A phenylalanine on a loop is the most distinctive residue of this site on proteasome chaperone 3 from Ogataea, lying beside a sheet of mixed hydrophobic and polar side chains.

Target (possibly one domain of the protein): MFSTSYREKTVQLDGHEVKCSVLDFADKQIISLSRDGELDVTYDLQTRPLAVEGSGTQVPTVLIGGNLKTQVLAGQIGQSISKNTILNTSGKFFAKSEPADEDHELLVELVALVKTVLQSQPA

Starting 68-residue minibinder: SLKLSERQLKSLVMTAMLLVKDRAPPSEEEMLEEVLELVDEISDEDMSFMDLHNKIMIKMGEKYYGNQ

Predicted structure:
């Protein structure tokens, strides 16, 4: 019997609800990383065995939306996946185009949340 | 009634297309119709877009992975 496993975790970050969910299908998964329930950016993250070593999964394909900062986030999440992944997230995490000191910490915290959910046990 | 932006609708369609790509995928136009029908069936005024998104993808998985 085929079944879909589901994992999630919700945290509060800078006054916003941040939720990560993972829907796990046979040979694919969907990672959703929302800010206050919003998802408006989509990446295709492939595990490519012929990719250049040392760059991780370097080729997140932007399907919808995105900005430079969400692309960095997607690239780092792509280093933690073990199968082809559809990543949905929110462009509002990084609302400003200009660099900000808090962007690095936010990036680290978001990646850590995703890794935590990927390592969690399905309910 | 949950209101979807154009970007949100595109996210649903593209995610569903990628999900079912290897399982006899429909055309993008057919997928849009399927997604819109599911939105109408599933959406609830108290539901976040993330909840709607996940419920739609579960239904897509059941259709394309569970039934062939």
């Amino acid at each position: 019997m085929f079944s879909t496993s589901y994992r999630e975790k919700t945290v509060q970050l800078d006054g916003h609800e941040v939720k990560c969910s993972v829907l796990d299908f046979a040979d694919k998964q969907i990672i959703s990383l929302s800010r206050d329930g919003e998802l408006d950016v989509t990446y295709d993250l492939q595990t490519r065995p012929l990719a250049v070593e040392g760059s991780g999964t370097q080729v997140p394909t932007v399907l919808i939306g995105g900005n430079l900062k969400t692309q960095v986030l997607a690239g780092q999440i792509g280093q933690s996946i073990s199968k082809n992944t559809i990543l949905n997230t929110s462009g509002k995490f990084f609302a400003k185009s200009e660099p900000a000191d808090e962007d690095h910490e936010l990036l680290v915290e978001l990646v850590a949340l995703v890794k935590t959910v990927l390592q969690s046990q399905p309910a | 009634s949950l209101k979807l932006s154009e970007r949100q609708l595109k996210s649903l369609v593209m995610t569903a297309m990628l999900l079912v790509k290897d399982r006899a995928p429909p055309s993008e136009e057919e997928m849009l119709e399927e997604v819109l029908e599911l939105v109408d069936e599933i959406s609830d005024e108290d539901m976040s877009f993330m909840d709607l998104h996940n419920k739609i993808m579960i239904k897509m998985g059941e259709k394309y992975y569970g039934n062939q």

The binder's first helix lies against target Ile30, Leu63, Ile64, Ile86 and the loop residue Phe25, while its third helix covers Ser21, Leu23 and Leu39. All structures and changes in binding are computed, not measured. Each mutant is built on, and compared with, the current lead, initially the starting design.

## Mutant 1: Met50→Phe

Binder Met50, in the third helix, packs against target Lys19, Cys20, Ser21, Ser32, Ser34 and Leu39. With Met50→Phe in place, the binder is predicted to outperform the starting design and becomes the current lead. The ring keeps these contacts except Cys20 and reaches target Gly37, with which it also forms a backbone hydrogen bond. A flat, rigid side chain probably covers the small serines better than flexible methionine.

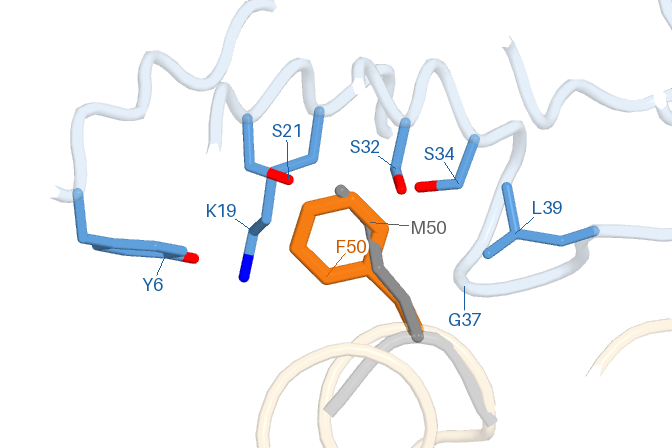
Met50→Phe near target Lys19, Ser21, Ser32 and Leu39, with the old side chain gray, the new one orange and target residues blue. Here and below, any dashes link polar atoms that lie close in one sampled model; a bond that most other predictions lack is treated as absent in the text.

## Mutant 2: Arg23→Lys/Gln68→Leu

Binder Arg23, in a loop, grazes target Ala26 and Asp27, and the terminal Gln68 grazes Met1. Should the binder carry Arg23→Lys/Gln68→Leu, its predicted affinity holds about steady, so neither mutation is kept. Lys23 finds no lasting partner. Leu68 packs against target Phe2 while binder Glu62 loses that contact, possibly an even trade.

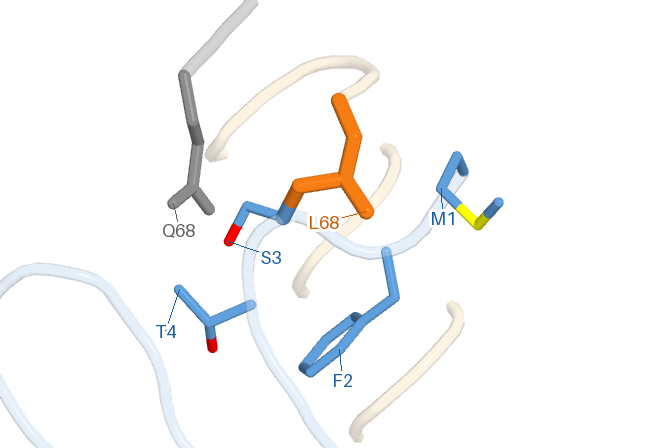
Gln68→Leu near target Met1 and Phe2, with the old binder overlaid on the new pose.

## Mutant 3: Lys21→Arg/Asn54→Asp

Binder Lys21, in a loop, lightly brushes target Lys28 and Gln46. Asn54, in the third helix, packs against target Tyr6 and hydrogen-bonds to Ser21. The Lys21→Arg/Asn54→Asp mutant shows no clear gain or loss in modelled binding and is set aside. Arg21 forms a salt bridge with target Asp44 but sits near the like-charged Lys28. Asp54 hydrogen-bonds to Tyr6 and Ser21 and packs against Leu23, while binder Asp51 comes close to target Glu8. New attractions and repulsions may cancel.

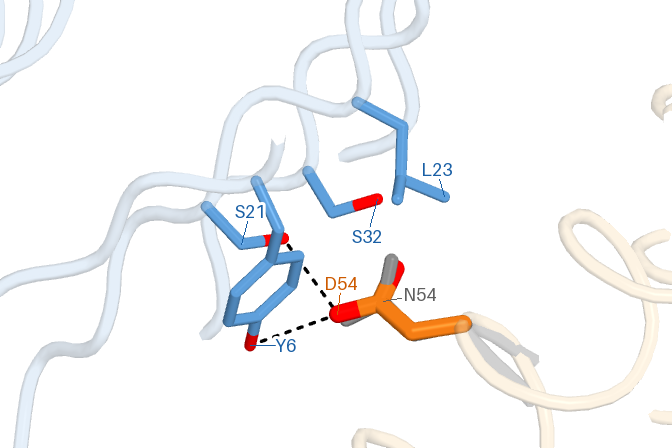
Asn54→Asp near target Tyr6, Ser21 and Leu23.

## Mutant 4: Gly61→Ala/Tyr65→Met

In the third helix, binder Gly61 makes only glancing contact with target Phe2 and Phe25. Tyr65 packs against both and Ala26, and hydrogen-bonds to Asp27. Predicted affinity after Gly61→Ala/Tyr65→Met is improved, and this mutant becomes the current lead. Both new side chains pack against Phe25, while the tyrosine's other contacts and the Phe50 contacts with Gly37 disappear. Closer packing on Phe25 and alanine's greater helix propensity could each help, but the mutations cannot be credited separately.

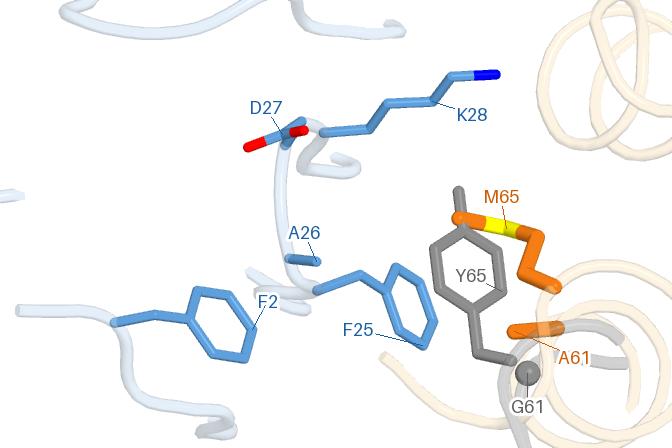
Gly61→Ala/Tyr65→Met near target Phe2, Phe25 and Asp27.

## Mutant 5: Leu19→Val/Ala61→Phe

Binder Leu19, in the first helix, packs against target Phe25, Lys28 and Ile30, and makes a backbone hydrogen bond to Lys28. Ala61 also touches Phe25. With Leu19→Val/Ala61→Phe in place, the binder is predicted to fall far short of the current lead and is discarded. Val19 keeps the hydrogen bond but packs only against Ile30, while Phe61 contacts Phe2 and Phe25. Valine may be too short, the new ring too bulky, or both.

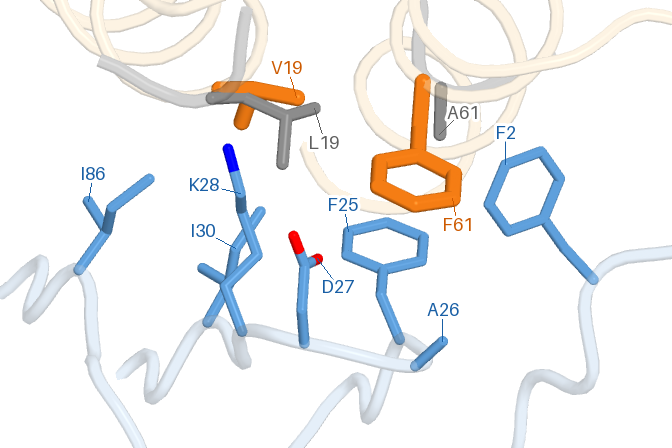
Leu19→Val/Ala61→Phe near target Phe2, Phe25, Lys28 and Ile30.

## Mutant 6: Ser11→His

Binder Ser11, in the first helix, sits just within reach of target Leu39, Thr42, Ile64 and Asn88. Should the binder carry Ser11→His, its expected affinity falls sharply, and Ser11 stays. The histidine packs against Leu39, Asp40 and Asn88 and hydrogen-bonds to Thr42, but binder Thr15 loses its packing against Ile30 and Ile86. The larger side chain probably props the helix away from this hydrophobic surface.

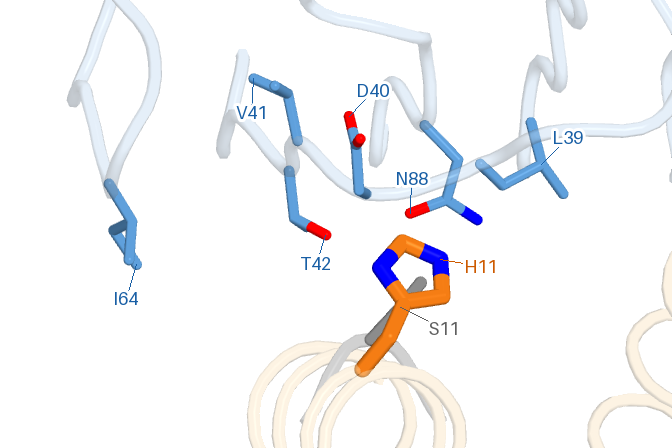
Ser11→His near target Leu39, Asp40, Thr42 and Asn88.

## Mutant 7: Asp22→Asn

Binder Asp22, in the loop after the first helix, forms a salt bridge with target Lys28. The Asp22→Asn mutant is predicted to bind less well and is dropped. Asn22 makes no persistent contact with the target. Because the two side chains are similar in size and shape, the missing charge is the likely cause.

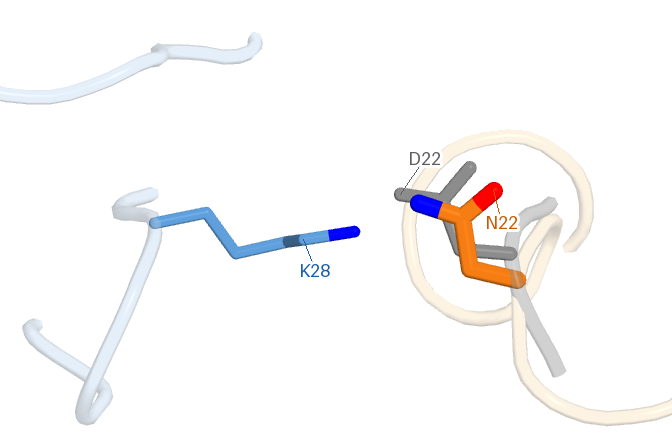
Asp22→Asn beside target Lys28.

## Mutant 8: Phe50→Met

Binder Phe50 packs against target Lys19, Ser21, Ser32, Ser34 and Leu39. Computed affinity after Phe50→Met is reduced, so the phenylalanine remains. Methionine loses Ser21 and Ser34, and binder Asn54 comes off target Tyr6, although binder His53 gains a hydrogen bond to Asn88. The ring's advantage evidently persists without the Gly37 contacts, which points to its coverage of the sheet.

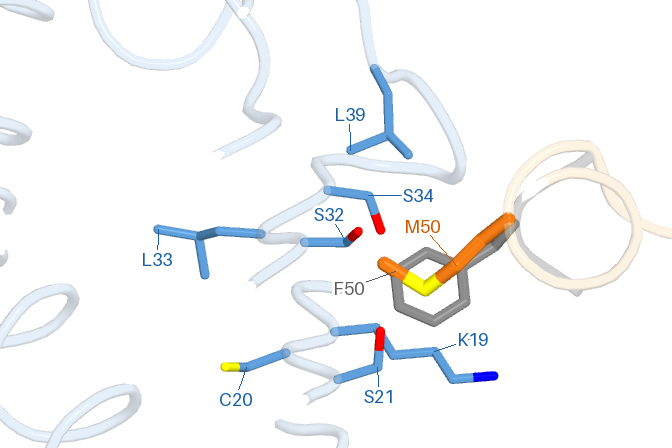
Phe50→Met near target Lys19, Ser21, Ser32, Ser34 and Leu39.

## Mutant 9: Leu19→Trp/Ile58→Asp

Binder Leu19 rests against target Phe25, Lys28 and Ile30, and Ile58, in the third helix, against Leu23. With Leu19→Trp/Ile58→Asp in place, the binder is predicted to underperform the current lead by a wide margin, and neither mutation is kept. Trp19 retains leucine's contacts and adds Gln29, while Asp58 trades Leu23 for a hydrogen bond to Thr4. Salt bridges from binder Arg7 to target Asp40 and from binder Lys21 to target Asp44 are lost. Either the bulky ring or a charge beside hydrophobic Leu23 could be responsible.

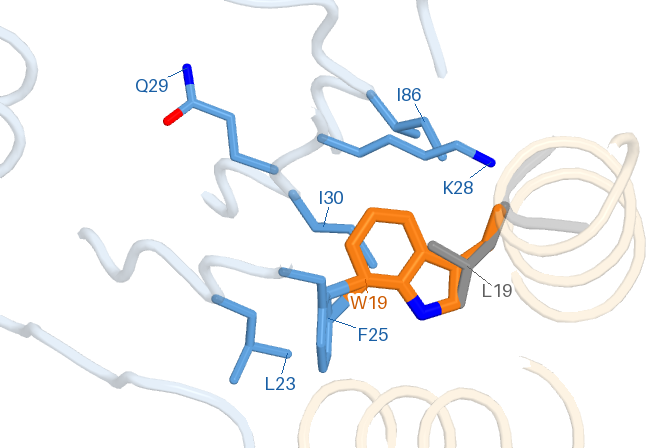
Leu19→Trp near target Phe25, Lys28, Gln29 and Ile30.

## Mutant 10: Asn54→Ala/Ala61→Leu

Binder Asn54 packs against target Tyr6 and Leu23 and hydrogen-bonds to Ser21, while Ala61 touches Phe25. Should the binder carry Asn54→Ala/Ala61→Leu, its predicted affinity drops steeply, so the current lead stands. Ala54 keeps only Tyr6, and Leu61 packs against Leu23 and Phe25. Losing the Ser21 bond, which aspartate preserved, may matter, as may crowding at position 61.

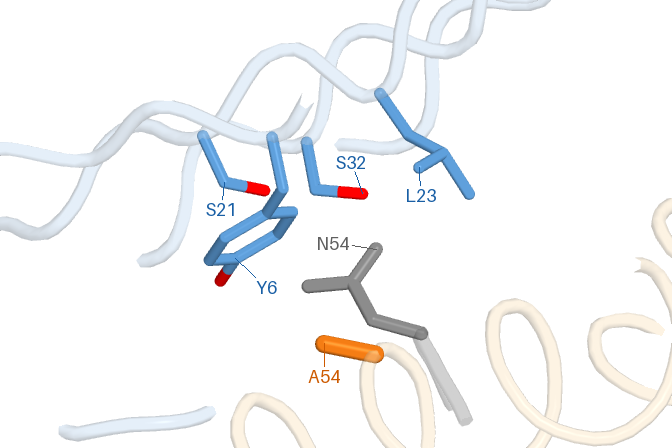
Asn54→Ala near target Tyr6, Ser21 and Leu23.

## Mutant 11: Ser11→Asp/Asp51→Glu

Binder Ser11 skims the target around Thr42 and Asn88, and Asp51, in the third helix, lies near the like-charged target Glu8. The Ser11→Asp/Asp51→Glu mutant has weaker modelled binding and is not retained. Asp11 hydrogen-bonds to Thr42, and Glu51 has no stable contact. As with His11, binder Thr15 loses Ile30 and Ile86, which suggests little room at position 11, though a contribution from Glu51 cannot be excluded.

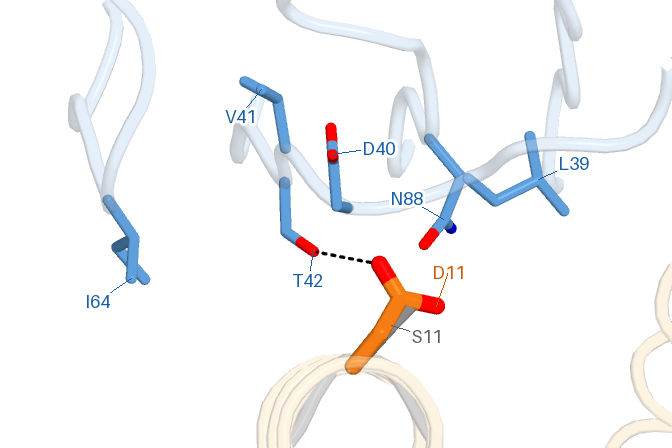
Ser11→Asp near target Asp40, Thr42 and Asn88.

## Mutant 12: Leu19→Asn

Binder Leu19 packs against target Phe25, Lys28 and Ile30. Predicted affinity after Leu19→Asn is greatly reduced, and the mutation is rejected. Only the backbone hydrogen bond to Lys28 survives at this position, and the Arg7 salt bridge to target Asp40 also goes. A polar amide is probably a poor partner for this hydrophobic patch.

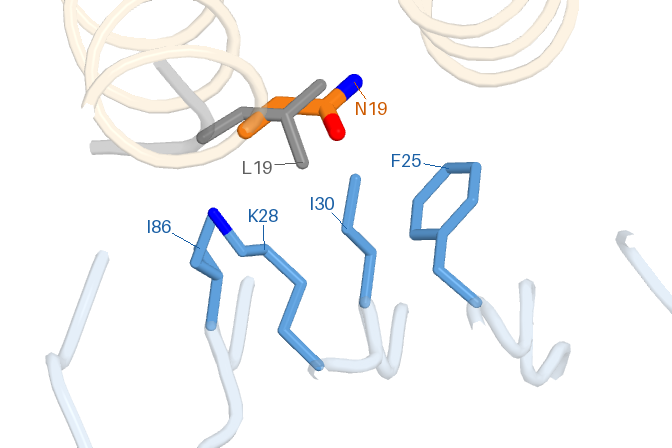
Leu19→Asn near target Phe25, Lys28 and Ile30.

## Mutant 13: Asp22→Trp

Binder Asp22 pairs with the positive charge of target Lys28. With Asp22→Trp in place, the binder is expected to perform far worse than the current lead, so Asp22 stays. Tryptophan packs against Lys28 but cannot form the salt bridge. This again implicates charge, and the added bulk may explain why the loss exceeds asparagine's.

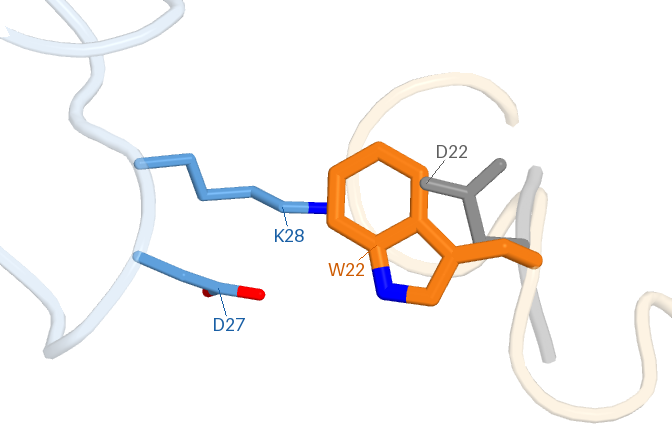
Asp22→Trp near target Asp27 and Lys28.

## Mutant 14: Phe50→Lys/Gln68→Phe

Binder Phe50 covers the target serines between Lys19 and Leu39, while Gln68 has no regular partner. Should the binder carry Phe50→Lys/Gln68→Phe, its computed affinity falls markedly, and the pair is discarded. Lys50 hydrogen-bonds to target Tyr6 and Ser21 and still packs against Lys19 and Leu39, but binder Asn54 loses Tyr6 and Ser21. Phe68 makes a backbone hydrogen bond with target Ser3. Lysine plausibly competes with Asn54 and brings a like charge near Lys19, although its effect is not isolated.

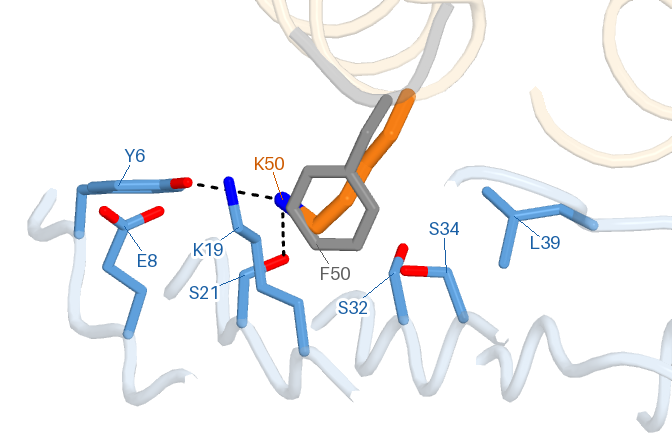
Phe50→Lys near target Tyr6, Lys19, Ser21 and Leu39.

## Mutant 15: Leu19→Phe

Binder Leu19 lies against target Phe25, Lys28 and Ile30. The Leu19→Phe mutant is predicted to bind much more weakly and is dropped. The ring keeps this packing and adds Leu23, but the backbone hydrogen bond to Lys28 is lost, as are the salt bridges to target Asp40 and Asp44. Binder Asp22 also approaches the like-charged target Asp27. The ring probably fits only by shifting the first helix.

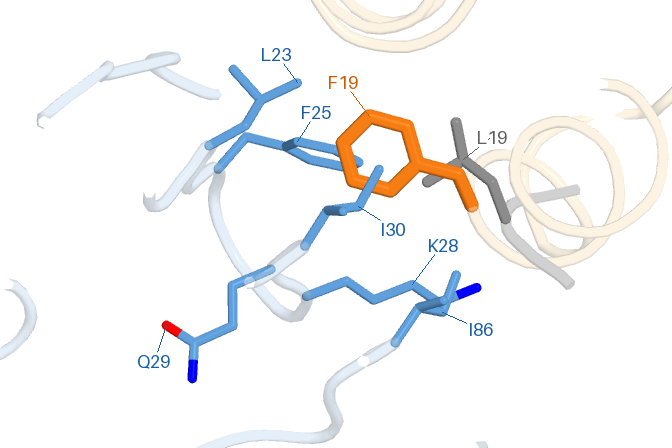
Leu19→Phe near target Leu23, Phe25, Lys28 and Ile30.

## Mutant 16: Leu19→Ile

Binder Leu19 combines packing against target Phe25, Lys28 and Ile30 with a backbone hydrogen bond to Lys28. Modelled affinity after Leu19→Ile is reduced, and leucine is retained. Isoleucine preserves all these contacts, so they do not explain the loss. Elsewhere, binder Leu18 leaves target Asp44 and Leu63, and Arg7 loses its salt bridge to Asp40. Branching closer to the backbone may nudge the helix out of position.

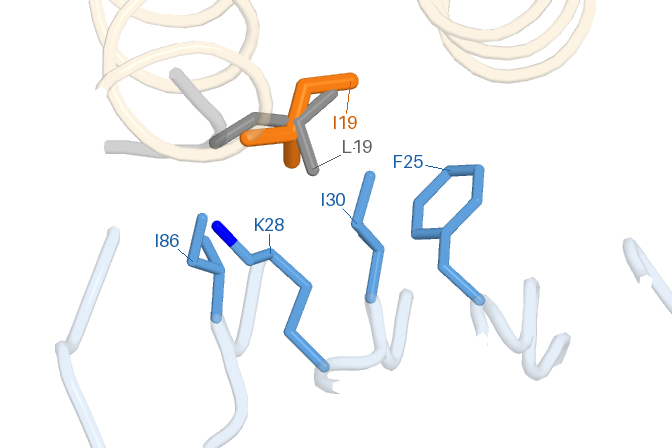
Leu19→Ile near target Phe25, Lys28 and Ile30.

## What the predictions favor

The best design is mutant 4, which carries Met50→Phe/Gly61→Ala/Tyr65→Met. It is predicted to bind far better than the starting design, with a confidently modelled interface.

Final sequence: SLKLSERQLKSLVMTAMLLVKDRAPPSEEEMLEEVLELVDEISDEDMSFFDLHNKIMIKMAEKYMGNQ

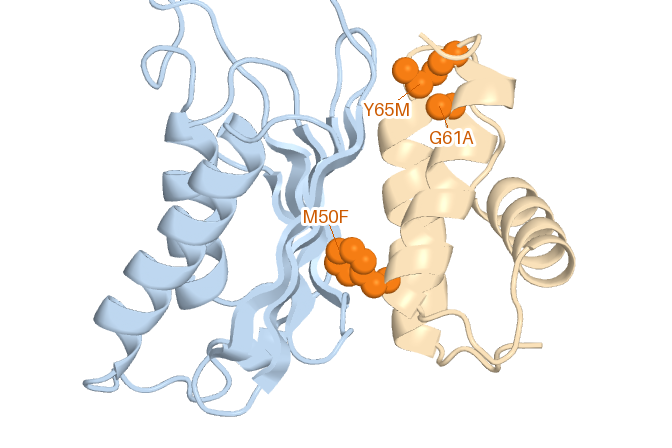
The final complex, with the target pale blue, the binder pale orange and side chains that differ from the start as orange spheres.

The predictions favor hydrophobic packing around target Phe25 and Ile30, with leucine at binder position 19 and the Ala61/Met65 pair alongside. They also favor an aromatic ring at position 50 over the target serines, a negative charge at 22 facing Lys28, and a small residue at 11. Less directly, they support a hydrogen-bonding residue at 54 for target Ser21 and a hydrophobic one at 58 for Leu23. Binder Arg7, Met14, Thr15, Leu18, His53 and Met57 also carry the interface but are never varied.

The models disfavor polar, aromatic or β-branched residues at 19, loss of the charge at 22 and, more tentatively, bulk at 61 or a positive charge at 50. Above all, they argue against gaining a local contact at the cost of unseating the first helix.